# Shaping a nanobody against a bleomycin resistance protein

The target is a bleomycin resistance protein from Xanthomonas sp. 3307. The site considered here spans helices, strands and loops, and mixes charged, polar and nonpolar side chains.

Target sequence: MFKNLIPKIFYERLQDGLAFFVDGLGFQVLYQDETMAVIARDGAKAYLVENAEWAAKDRPELGIETDCIDTIHAELSARAPQWLHPNARTVALKPWGAREFAMLDPTTVCVVFREWPAQE

Starting nanobody: QVQLVESGGGLVQAGGSLRLSCAASGSVSSNDVMGWYRQAPGKQRELVATIFGNGSTYYADSVKGRFTISRDNAKNTVYLQMNSLKPEDTAVYYCRHASFVGVRATYYWGQGTQVTVSS

Backbone model:
Amino acid sequence: MFKNLIPKIFYERLQDGLAFFVDGLGFQVLYQDETMAVIARDGAKAYLVENAEWAAKDRPELGIETDCIDTIHAELSARAPQWLHPNARTVALKPWGAREFAMLDPTTVCVVFREWPAQE
Amino acid sequence: QVQLVESGGGLVQAGGSLRLSCAASGSVSSNDVMGWYRQAPGKQRELVATIFGNGSTYYADSVKGRFTISRDNAKNTVYLQMNSLKPEDTAVYYCRHASFVGVRATYYWGQGTQVTVSS
Repeated sequence: MFKNLIPKIFYERLQDGLAFFVDGLGFQVLYQDETMAVIARDGAKAYLVENAEWAAKDRPELGIETDCIDTIHAELSARAPQWLHPNARTVALKPWGAREFAMLDPTTVCVVFREWPAQE
Repeated sequence: QVQLVESGGGLVQAGGSLRLSCAASGSVSSNDVMGWYRQAPGKQRELVATIFGNGSTYYADSVKGRFTISRDNAKNTVYLQMNSLKPEDTAVYYCRHASFVGVRATYYWGQGTQVTVSS
């Protein structure tokens, strides 16, 4: 049984990742040392890792699924309006049937928030 | 497609100033994210500054207060004003342009311009 999938997200400076995920997206720090942090919010968990070589490669596009996207959008727009993705600032219905918006940090790490229609 | 041409590099004494320019042509949008990177000999390329379509900016700690990024959307040009230059700022400076289809970025890079700061 798989339990979790936990991405590592590389930053040249760990503080840039903490600013985005903790201060911007409201994650909590579960563990931190000089070169890495374990962050979580609800069921979402990730590792932020300071590594300049790996951070210089293409930056990830991550998806966070939620069942309350309008509430999340309102919160994050108030918390960190500067990081709303320029092409996805508002919640919009996509051709694949989900409602989405996105956040983009200064190093162009992208997080897409996605809500699928409820099953009846 | 986007093409980028950098200019404004050169040799300068420590404490001096330079202004880099990066002219973009092709399929450019005011929502594109523009930035400057630099790479010193034997080092990894590093982000120096980013400017978003709404004018928001980001600076690496090593240049904050000394460098200023700006953009002129009418000319599709991004600038880096570099003041109080130090020998540690010696590098090839690259303009990067991030264009989006939806949220997916495509990156375009300039050829680079050399900045040399002598003591």

Numbering runs sequentially along each chain, without an antibody numbering scheme. All structures and binding outcomes here are computed predictions, and none is measured.

Each trial changes the binder and compares it with the reference, the best design so far. Substitutions carry forward only when they produce a new reference. The starting design has no reliably modelled position on the target.

## The binding loops, CDR1 to CDR3

Trial 1. Asn31 to Ser in CDR1, with Ser56 to Asp in CDR2: good idea or bad idea for binding?

Result: Bad idea; predicted binding drops. The binder's placement stays uncertain, so contacts cannot explain the drop or pin it on either substitution.

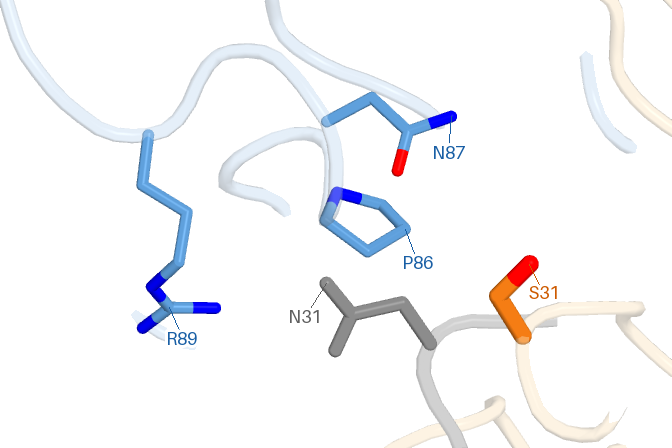
Asn31 to Ser with target Pro86, Asn87 and Arg89, showing the old side chain in gray, the new in orange and the target's residues in blue. In every panel, a dashed line is a polar contact in that particular model; some don't hold up in repeat predictions, and the text doesn't count them.

Trial 2. How would you rate Tyr58 to Lys, which trades a CDR2 ring for a flexible, positive side chain?

Result: Harmful, the prediction says. Neither version docks convincingly, leaving the cause open.

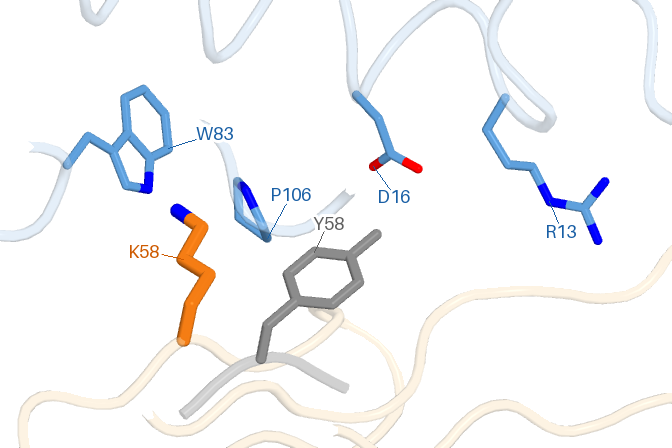
Tyr58 to Lys with target Arg13, Asp16, Trp83 and Pro106.

Trial 3. Imagine a binder differing only by Phe100 to His, a more polar ring in CDR3. How would its affinity compare?

Result: Lower predicted affinity than the reference. Again there are no dependable contacts to interpret.

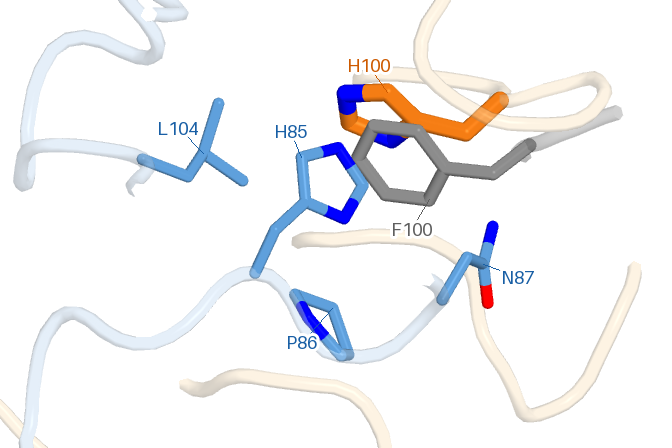
Phe100 to His with target His85, Pro86, Asn87 and Leu104.

Trial 4. Is Val103 to Lys, which adds length and charge in CDR3, a good idea or a bad one?

Result: A bad one, as modelled binding weakens. The model still cannot place the binder with confidence.

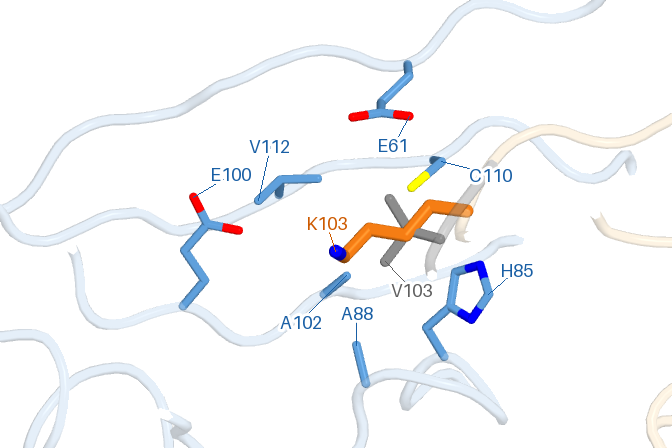
Val103 to Lys with target Glu61, His85, Glu100 and Val112.

Trial 5. How would you rate Val103 to Thr, which keeps the branched shape but swaps a methyl for a hydroxyl?

Result: Beneficial in the prediction, and this becomes the reference. A credible complex appears. Thr103 hydrogen bonds to target Glu61, makes a backbone hydrogen bond to His85, and rests against His85, Cys110 and Val112. Threonine probably suits this partly polar spot by combining a compact shape with a hydrogen bond donor.

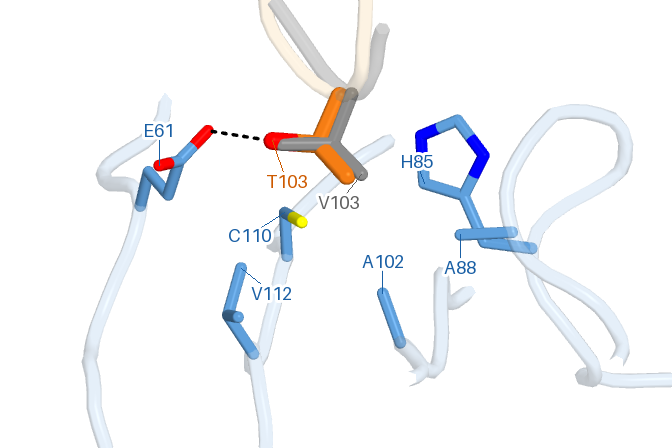
Val103 to Thr with target Glu61, His85, Cys110 and Val112.

Trial 6. Binder Tyr107, in CDR3, lies against target Thr108 and hydrogen bonds to it. How would affinity compare after Tyr107 to Asn?

Result: Much higher predicted affinity, giving a new reference. Asn107 keeps the hydrogen bond without the packing. In the binder's framework, Arg45 gains a salt bridge to target Glu12, Glu46 meets Arg13, and Leu47 trades its contacts with Glu12 and Thr107 for Pro106. Binder Asn31 loses a hydrogen bond to the backbone of target Pro86. The smaller side chain may let the whole nanobody settle differently.

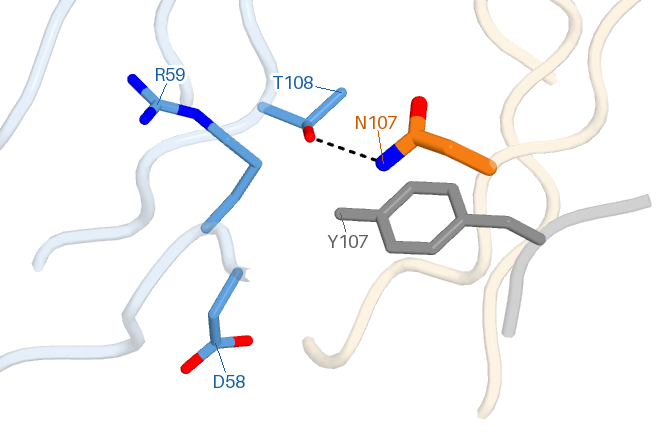
Tyr107 to Asn with target Asp58, Arg59 and Thr108.

## CDR2 and the surface around target Trp83

Trial 7. Binder Tyr58 now hydrogen bonds to target Asp16 and nestles against Asp16, Trp83 and Pro106. Is Tyr58 to Asp a good idea?

Result: Bad idea; expected binding falls. Asp58 touches only Pro106, and binder Phe52 and Ala105 each lose a contact. Aspartate likely lacks the ring's reach, and its charge is a poor match for Asp16.

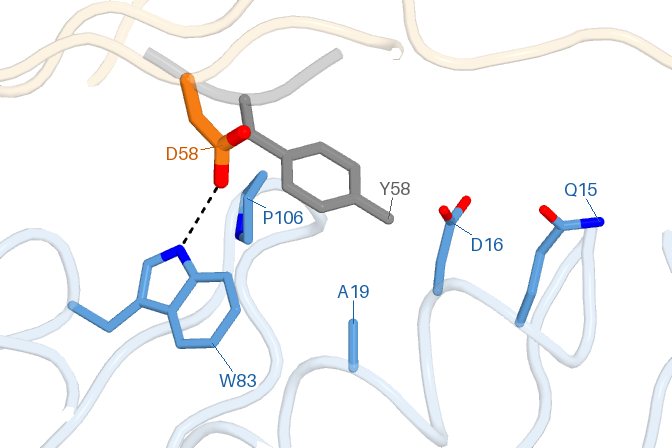
Tyr58 to Asp with target Asp16, Trp83 and Pro106.

Trial 8. Binder Phe52 sits against target Trp83, Leu104, Asp105 and Pro106. How would you rate Phe52 to Glu?

Result: Harmful, according to the model. Glu52 forms a salt bridge with target Arg89 but gives up the ring's packing, while binder Thr50 and Tyr58 lose hydrogen bonds to the Pro106 backbone and Asp16. The charge pair apparently cannot repay the loss of a ring on this largely nonpolar patch.

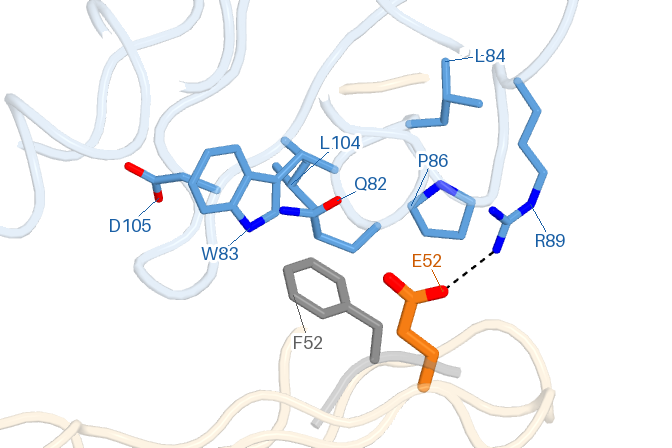
Phe52 to Glu with target Trp83, Arg89, Leu104 and Asp105.

## CDR3 between target Glu61 and Thr108

Trial 9. Binder Thr103 hydrogen bonds to target Glu61 and His85, while binder Thr106 has no lasting contact. Imagine Thr103 to Val together with Thr106 to Gly. How would affinity compare?

Result: Far lower predicted affinity. Val103 keeps the backbone bond to His85 and touches Glu61, His85 and Cys110, but cannot hydrogen bond to Glu61. Gly106 makes no steady contact, and several others rearrange. The missing hydroxyl is a plausible cause, given trial 5, though glycine may also loosen the loop.

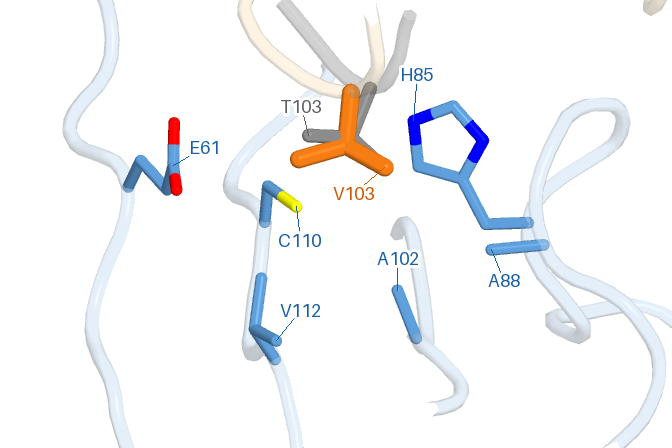
Thr103 to Val with target Glu61, His85 and Cys110.

Trial 10. Binder Ala105 leans on target Thr108. Ala105 to Gly: good idea or bad idea?

Result: Bad idea; computed binding declines. Gly105 loses that contact, although binder Val33 picks it up. Among other shifts, binder Phe52 leaves target Trp83 and binder Arg96 comes close to the like-charged target Arg59. The methyl group may help hold CDR3 in shape.

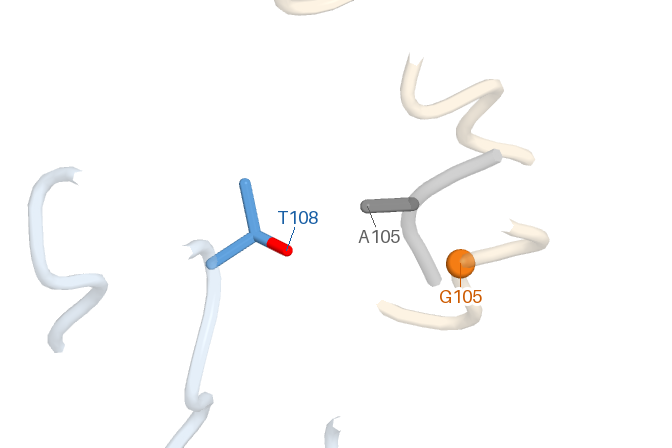
Ala105 to Gly with target Thr108.

## CDR2 and CDR3 from target Asp16 to Pro86

Trial 11. Binder Tyr58 spans target Asp16, Trp83 and Pro106. How would you rate Tyr58 to Trp, a larger aromatic?

Result: Predicted to be harmful. Trp58 still touches Asp16 and Pro106, but loses the hydrogen bond and the Trp83 contact. An aromatic ring alone seems insufficient.

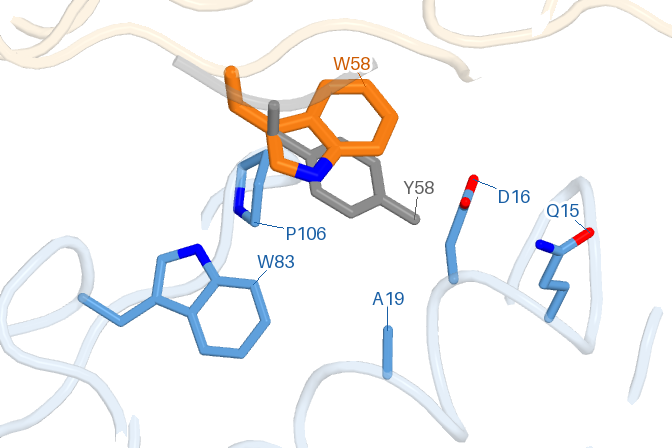
Tyr58 to Trp with target Asp16, Trp83 and Pro106.

Trial 12. Imagine Tyr58 to Lys on the present reference, putting a positive charge where tyrosine bonds to target Asp16. How would affinity compare?

Result: Much lower, the model predicts. No salt bridge forms, and Lys58 touches only Pro106. Like aspartate and tryptophan, lysine seems unable to replace tyrosine's pairing of ring and hydroxyl. The contacts do not explain why its penalty is so large.

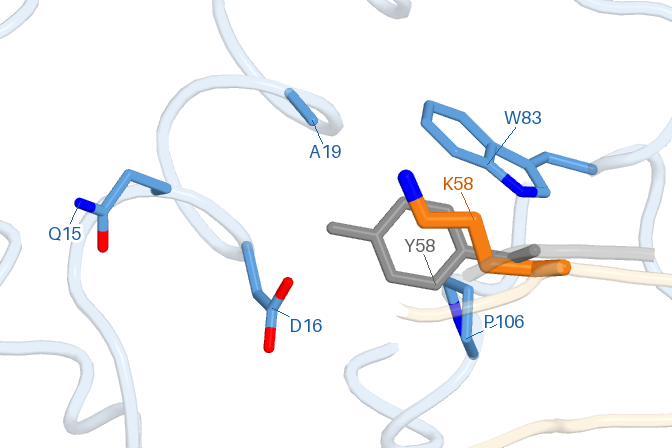
Tyr58 to Lys with target Gln15, Asp16, Trp83 and Pro106.

Trial 13. Binder Phe100 covers target His85, Pro86 and Leu104. Is Phe100 to Asn a good idea or a bad one?

Result: A bad one; predicted binding drops sharply, and the binder no longer has a reliable placement. Together with the earlier histidine result, this suggests a need for a large nonpolar side chain.

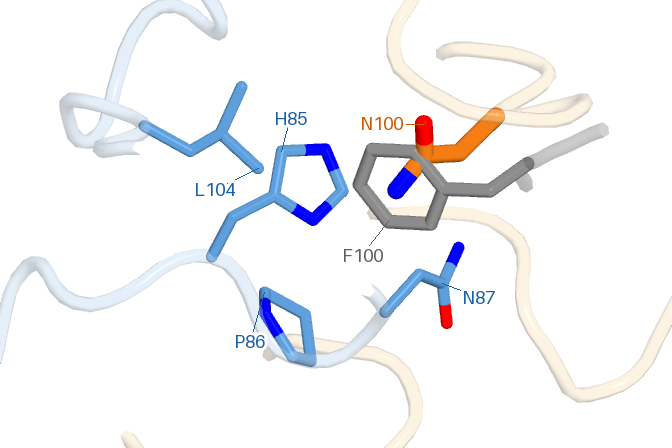
Phe100 to Asn with target His85, Pro86 and Leu104.

Trial 14. In CDR2, Gly53 has no regular partner and Asn54 only grazes target Arg89. How would you rate Gly53 to Pro with Asn54 to Thr?

Result: Beneficial as modelled, and both enter the reference. Pro53 settles against target Pro86, Thr54 still just brushes Arg89, and binder Phe52 loses contact with target Asp105. Proline's packing and rigidity may help, but neither substitution is tried alone, so the credit belongs to the pair.

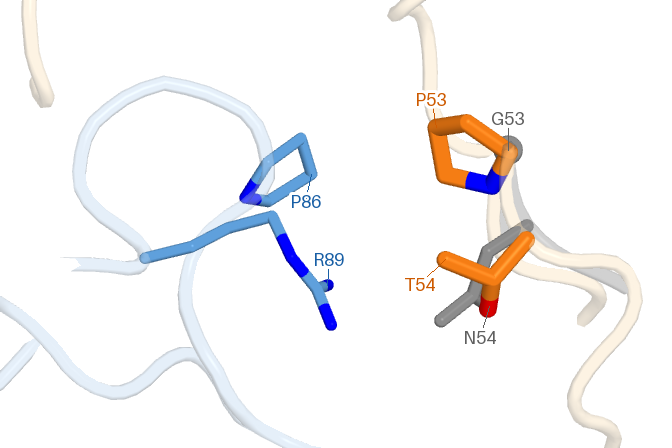
Gly53 to Pro and Asn54 to Thr with target Pro86 and Arg89.

Trial 15. Binder Tyr58 and Thr103 hydrogen bond to target Asp16 and Glu61, respectively. Imagine Tyr58 to Val plus Thr103 to Glu. How would affinity compare?

Result: Far lower expected affinity. Both bonds disappear, and Val58 touches only Pro106. Glu103 keeps its His85 and Val112 contacts, reaches Ala88 and forms a salt bridge with target Lys94, but sits near the negative target Glu100. Either substitution could account for much of the loss.

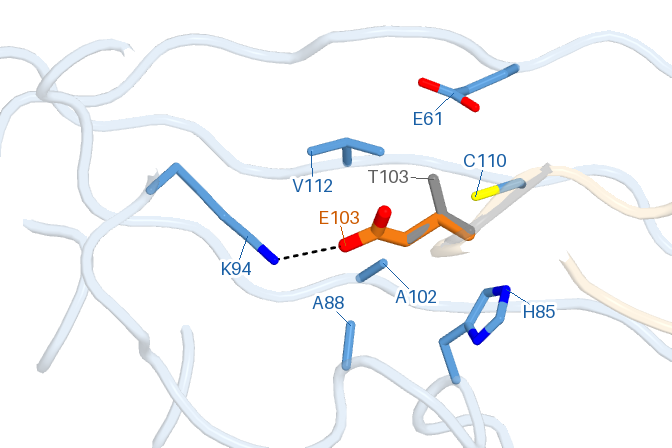
Thr103 to Glu with target Glu61, His85, Ala88 and Lys94.

Trial 16. Binder Ser56 touches target Gln82, near Tyr58 on its Asp16, Trp83 and Pro106 patch. Ser56 to Asp with Tyr58 to Asp: good idea or bad idea?

Result: Bad idea; predicted binding weakens. Asp56 stays against Gln82 and binder Asn31 gains contact with target Pro86, but Asp58 retains only Pro106. Trial 7 suggests that losing tyrosine is explanation enough, leaving the effect of Asp56 unclear.

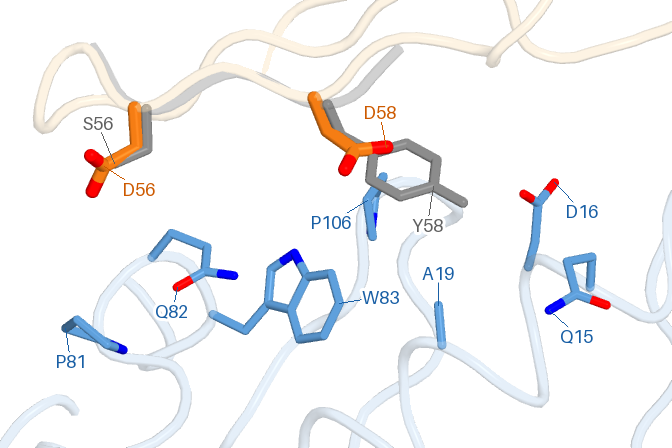
Ser56 to Asp and Tyr58 to Asp with target Asp16, Gln82, Trp83 and Pro106.

## The interface as a whole

The best design comes from trial 14 and carries Gly53 to Pro, Asn54 to Thr, Val103 to Thr and Tyr107 to Asn. It has a confidently modelled interface and is predicted to bind far better than the start.

Its sequence: QVQLVESGGGLVQAGGSLRLSCAASGSVSSNDVMGWYRQAPGKQRELVATIFPTGSTYYADSVKGRFTISRDNAKNTVYLQMNSLKPEDTAVYYCRHASFVGTRATNYWGQGTQVTVSS

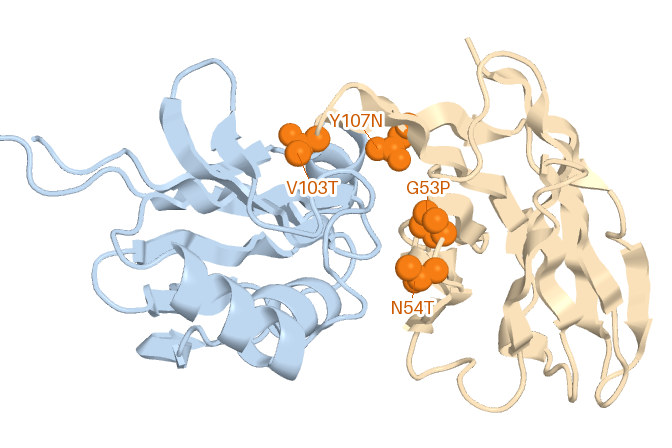
The whole final complex, with the target pale blue, the binder pale orange and side chains that differ from the start as orange spheres.

The predictions favor a binder that covers target Trp83, His85, Leu104 and Pro106 with the aromatic rings of Phe52, Tyr58 and Phe100. Position 58 is best served by tyrosine, whose hydroxyl also reaches target Asp16. In CDR3, they favor a compact hydrogen bond donor at 103 for target Glu61, alanine over glycine at 105, and asparagine over bulky tyrosine at 107 beside target Thr108. Pro53 and Thr54 are favored as a pair.

Salt bridges from binder Arg45 to target Glu12 and binder Arg104 to target Asp58 also feature in the model, though no trial tests them. The predictions advise against replacing the three rings with charged or small polar side chains, or putting a charge at 103, even when a salt bridge is on offer.